The target was the MIP18 family-like domain-containing protein.

Target sequence: MSDDQVGAAGPPAEAAPAQAERGTTLRASEEMIRDALSEVYDPEIGIDVVSLGLVYGVDVDEKGLLTVEMTLTSPFCPLASILESQVHAVCLPLPGIENVRVDLVWDPPWDPRTMASDEVKLELGLY

Starting nanobody, numbered sequentially along the chain: EVQLVESGGGVVQPGGSLRLSCAASGFYVFIKSMAWYRQAAGIERELIASIRVLIGPDYVDSVKGRFTISRDNSENTMYLQMNSLRAEDTGLYYCARRGGGLRGYKYWGQGTLVTVSS

All structures and binding effects described here were predicted by computation, and none was measured.

The first mutant, I31L with G101Y, was predicted to bind far less tightly than the starting design. In the starting nanobody, I31 in CDR1 had rested against target D35, and the backbone of G101 in CDR3 had hydrogen-bonded to target D48 and S51. The mutant could not be placed reliably on the target, so there were no new contacts to compare. Either leucine's different branching or the replacement of a flexible glycine by a large ring could have disturbed the fit, and this pair did not separate them. Neither was kept.

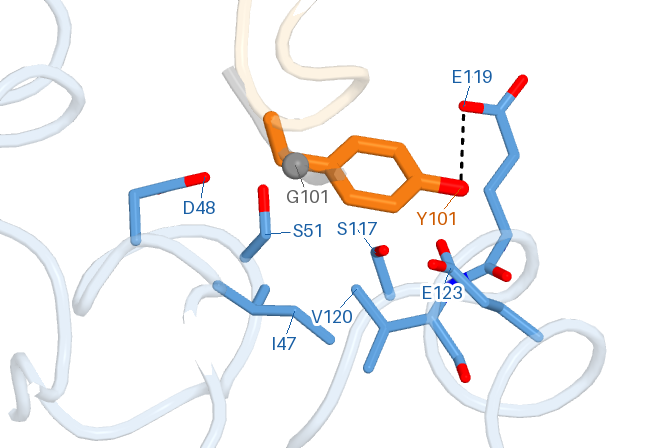
Binder G101Y near target I47, D48, S51 and E123, with the old residue in gray, the new side chain in orange and target residues in blue. Only one of the repeated predictions is pictured each time, with dashes for its possible hydrogen bonds; the text counts only contacts that most of the models share.

Next came L54F in CDR2, and modelled binding held about steady. Binder L54 had packed against Q86 and V90 on a target helix. Phenylalanine retained both and also reached target A89, with the nanobody in a different pose. This patch appeared to accept a larger hydrophobic side chain without rewarding it, so leucine stayed.

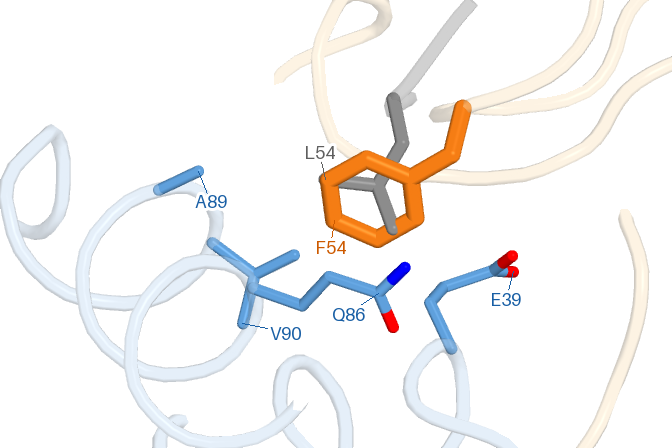
Binder L54F with target Q86, A89 and V90.

Two substitutions were then made in CDR3, R103Y and Y107G, and the predicted outcome was essentially no change in binding. Binder R103 had only grazed target G46, and tyrosine found no lasting partner. Position 107 had no consistent target contact as either tyrosine or glycine. The pose shifted, but neither original side chain seemed to have contributed much in this design. The pair was not carried forward.

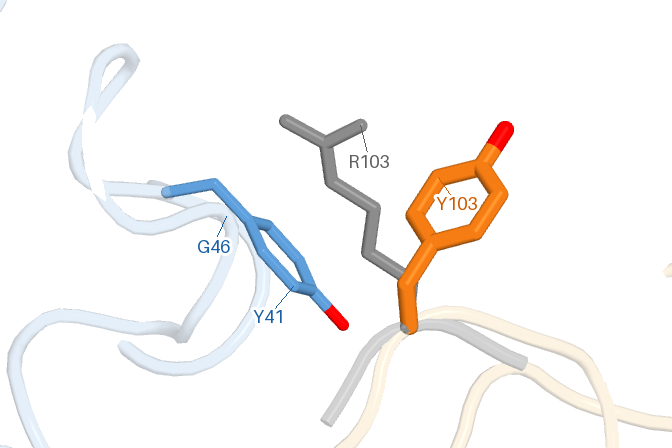
Binder R103Y near target Y41 and G46, with the old binder overlaid on the new pose.

With R97K and R98S together in CDR3, computed affinity rose. Binder R97 had formed a salt bridge with target D35, whereas K97 had no persistent contact. Binder R98 had hydrogen-bonded to target Y41, and the much shorter serine bonded to target E39 instead. As the pose shifted, binder F30 gained packing against target M32, and binder G101 added a backbone-to-backbone hydrogen bond with target D48.

Replacing the two arginines may have let the loop settle in a way that outweighed the lost salt bridge, though neither substitution could take the credit alone. Both were kept, making this the best design so far.

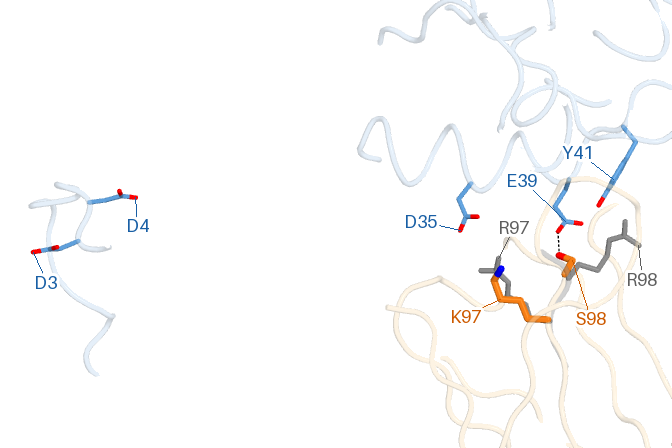
Binder R97K and R98S with target D35, E39 and Y41.

V53F in CDR2 was expected to weaken the complex greatly. Binder V53 had packed against target E39 and V90, but the phenylalanine lay against A89 and the pose moved. Binder F30 lost target M32, binder I31 lost target D35, and binder L54 lost target V90.

In exchange, binder Y28 and F30 reached target L94 and P93 respectively, and binder K97 formed a salt bridge with target D35. The likely reading was that the ring was too large for valine's place and pushed its neighbours into a poorer arrangement. Valine stayed.

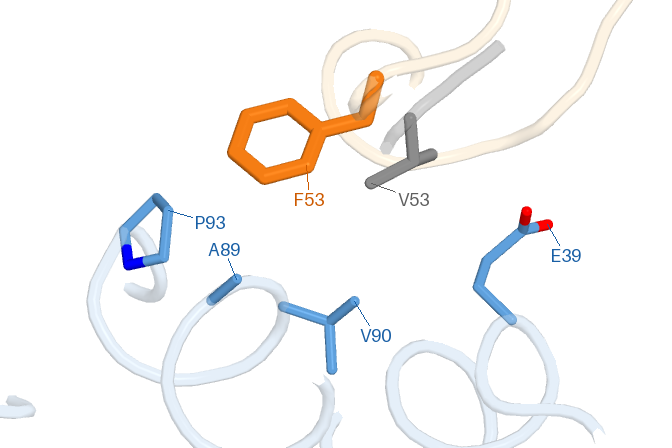
Binder V53F with target E39, A89, V90 and P93.

Taken alone, G101Y was predicted to bind far less tightly than the best design so far. The tyrosine packed against target I47, E119, V120 and E123, hydrogen-bonded to E123, and preserved the backbone-to-backbone bond with D48. However, the other hydrogen bonds from the glycine backbone to target D48 and S51 disappeared.

Glycine can adopt backbone angles that are costly for other residues, and it probably allowed this part of CDR3 to present its backbone closely to the target. The added side-chain contacts did not compensate, and glycine was retained.

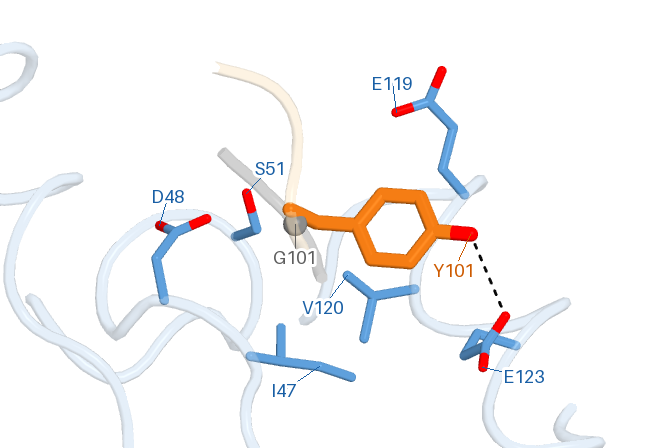
Binder G101Y with target I47, D48, S51, E119, V120 and E123.

S98P was then tried together with G101Y, and modelled binding dropped sharply. No dependable pose emerged. Before the change, binder S98 had hydrogen-bonded to target E39, and binder G101 to target D48 and S51. Proline has neither a hydroxyl nor a backbone NH to donate, so it may have done harm too. Since G101Y had already caused a large decline by itself, this showed only that proline did not rescue it. Both were dropped.

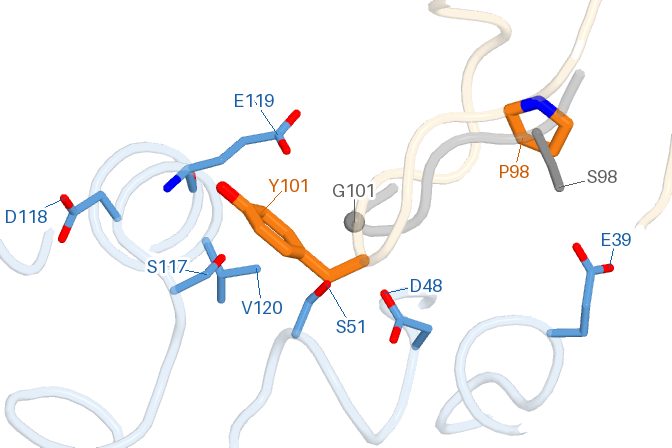
Binder S98P and G101Y overlaid on the earlier design's pose, near target E39, D48, S51 and E119.

A small change was made in CDR3, L102V, and the predicted outcome was an improvement in binding. Leucine and valine both packed against target I47 and E123, so the contacts did not explain the gain. One possibility was that the shorter, beta-branched valine fitted more easily or steadied the loop beside G101. V102 joined K97 and S98 in the best design so far.

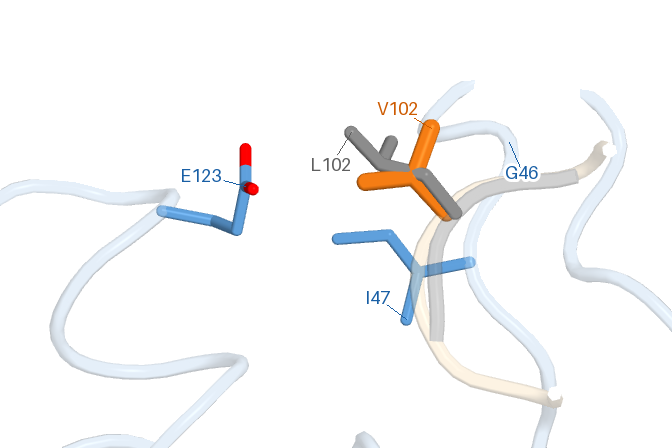
Binder L102V with target G46, I47 and E123.

When the binder carried S98G, its computed affinity fell. The serine had hydrogen-bonded to target E39, and glycine made no lasting contact in its place. This suggested that serine offered more than small size, although extra flexibility in CDR3 could also have contributed to the decline. Serine stayed.

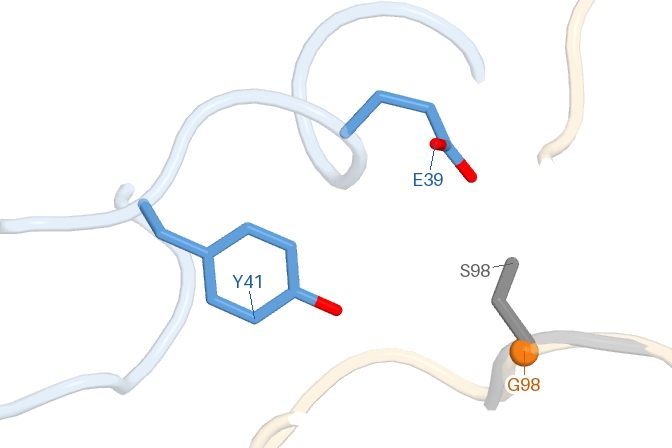
Binder S98G with target E39 and Y41.

V53F in CDR2 combined with G99S in CDR3 was expected to weaken the complex severely. Binder F53 packed against target A89 and V90 but lacked valine's contact with E39. Binder S99 only brushed target S38, where glycine had made no regular contact.

The pose shifted, and binder Y28, F30 and I31 all left target M32, with Y28 moving to target P95 and I31 to target P93 and L94. This resembled the displacement seen with V53F alone, making the ring the likelier cause, while the effect of G99S remained unresolved. Neither was kept.

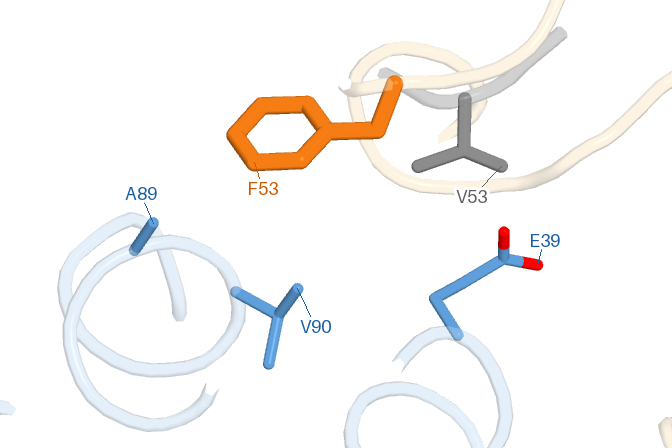
Binder V53F with target E39, A89 and V90.

On its own, the Y28P mutant was predicted to bind less tightly than the best design so far. Proline at this CDR1 position still touched target M32, as tyrosine had. However, binder F30 and I31 both lost M32, and F30 moved to target P93. Proline's constrained backbone plausibly reshaped the loop, so that the cost fell on its neighbours. Tyrosine was retained.

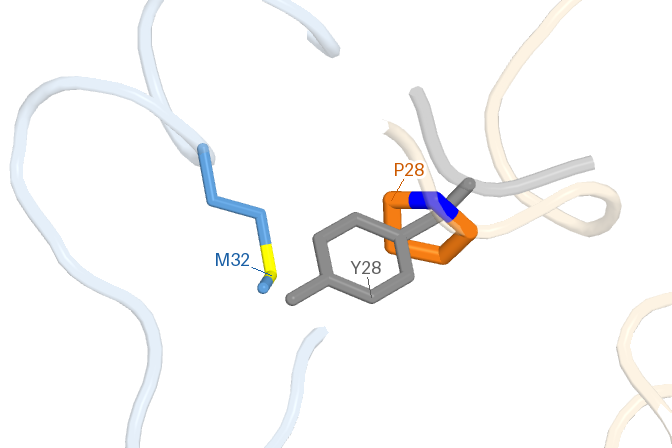
Binder Y28P with target M32.

S33D in CDR1 was tried next, and modelled binding rose. Binder S33 had hydrogen-bonded to target E39 through both its backbone and its side chain. Aspartate kept the backbone bond and packed against E39, while binder V53 lost its own contact with that residue.

The contacts did not account for the gain, since bringing two carboxylates close together would normally be unfavourable. D33 was carried forward in the best design so far, alongside K97, S98 and V102.

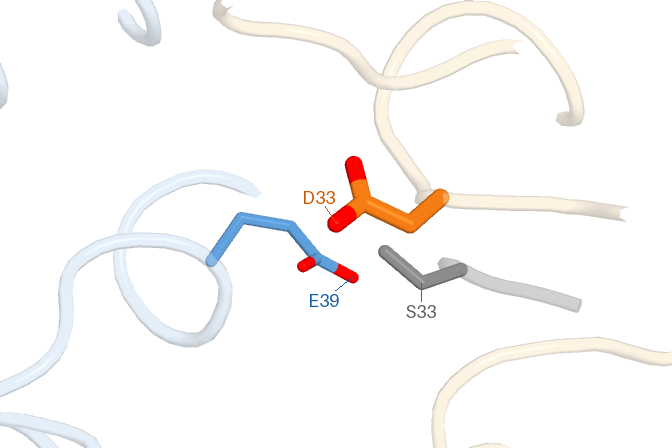
Binder S33D with target E39.

Another change was made in CDR1, Y28F, and the predicted outcome was about the same binding. In the best design so far, binder Y28 lay against both T25 and M32 of the target. Phenylalanine retained only M32, in a shifted pose. The hydroxyl and the T25 contact therefore seemed dispensable, with either ring serving against the methionine. With no gain, tyrosine stayed.

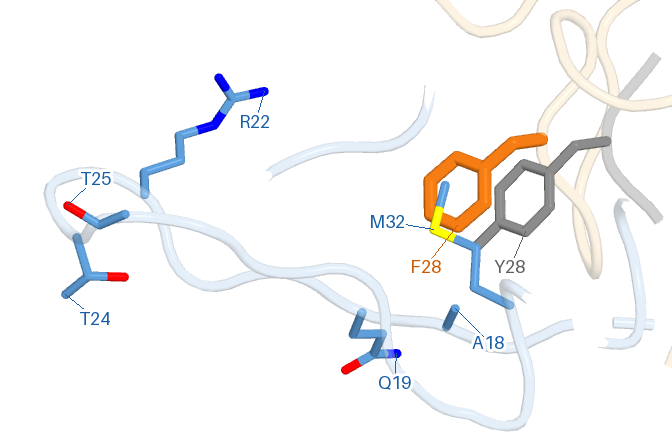
Binder Y28F with target T24, T25 and M32.

With L54K in CDR2, computed affinity fell steeply. Leucine had packed against target Q86 and V90, and the lysine mutant gave no trustworthy pose to inspect. Because phenylalanine had been tolerated here earlier, charge was a more plausible problem than size: lysine would have had to give up some hydration to sit against target V90. Leucine was kept.

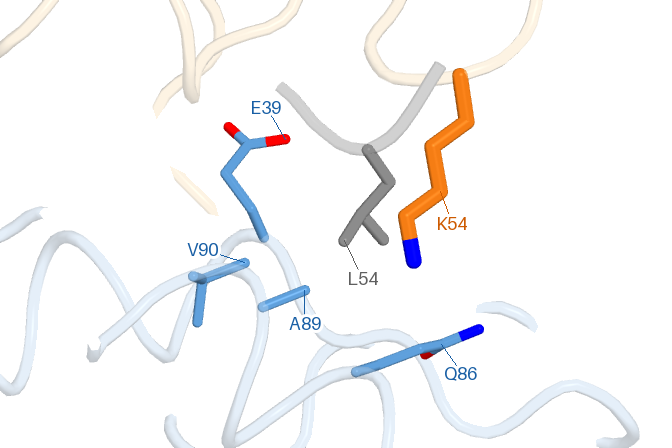
Binder L54K with target Q86, A89 and V90.

I31L together with the reversion D33S, both in CDR1, was expected to weaken the complex greatly. Binder I31 had packed against target M32, D35 and A36, and leucine lost A36. Binder S33 regained its side-chain hydrogen bond to target E39. The pose shifted, bringing binder V53 back against target E39 and binder L54 against target A89.

Undoing the favourable S33D probably explained part of the decline. Its size suggested that leucine also fitted this helix less well than isoleucine, but I31L was never tried as a single substitution. Neither change was kept.

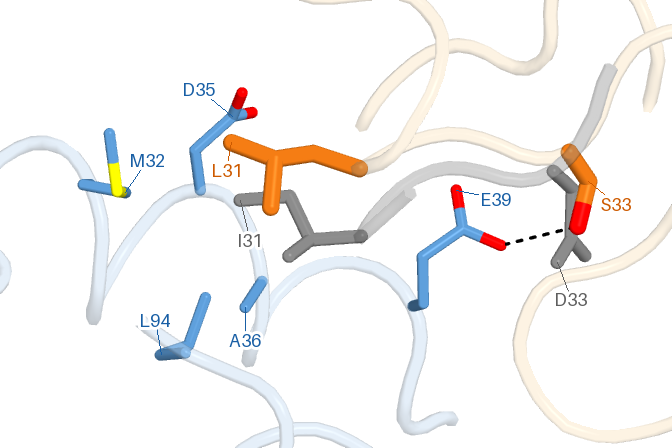
Binder I31L and D33S with target M32, D35, A36 and E39.

The best design overall carried S33D, R97K, R98S and L102V. It was predicted to bind far better than the starting nanobody, and its interface was modelled with confidence.

Final sequence: EVQLVESGGGVVQPGGSLRLSCAASGFYVFIKDMAWYRQAAGIERELIASIRVLIGPDYVDSVKGRFTISRDNSENTMYLQMNSLRAEDTGLYYCAKSGGGVRGYKYWGQGTLVTVSS

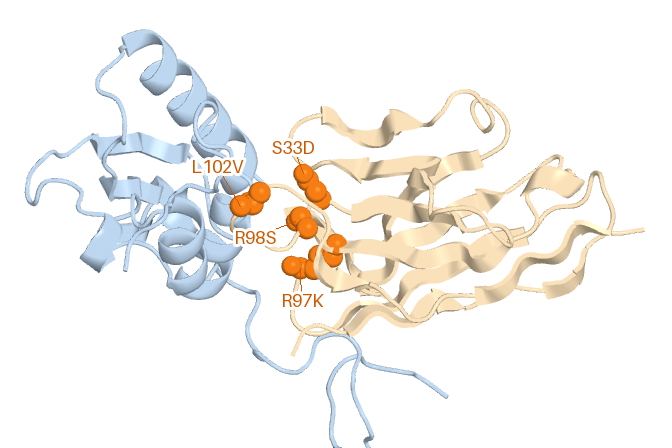
The whole final complex, with the target in pale blue, the binder in pale orange and the side chains that differ from the start as orange spheres.

Overall, the predictions favoured a binder whose CDR1 covered the target helix from M32 to E39. That meant an aromatic residue at binder position 28, with F30 and I31 joining it around target M32, and probably isoleucine rather than leucine at 31. Binder K32, which was never varied, formed salt bridges with target D35 and E39 and a hydrogen bond with S38. Near target E39, aspartate was preferred to serine at binder position 33 for unclear reasons, and a hydrogen-bonding serine was preferred to glycine at 98.

In CDR2, the predictions favoured a compact valine at 53 and a hydrophobic leucine or phenylalanine at 54, both against target V90. In CDR3, they favoured glycine at 101 for backbone bonds to target D48 and S51, and valine at 102 against target I47 and E123. In the final model, binder R103 also engaged target Y41 and G46, and binder K106 paired with target E119.

The substitutions to avoid were large rings at binder positions 53 and 101, lysine at 54 and proline at 28. Preserving the backbone hydrogen bonds and the packing around target M32 appeared to matter more for predicted binding than adding contacts with bigger side chains.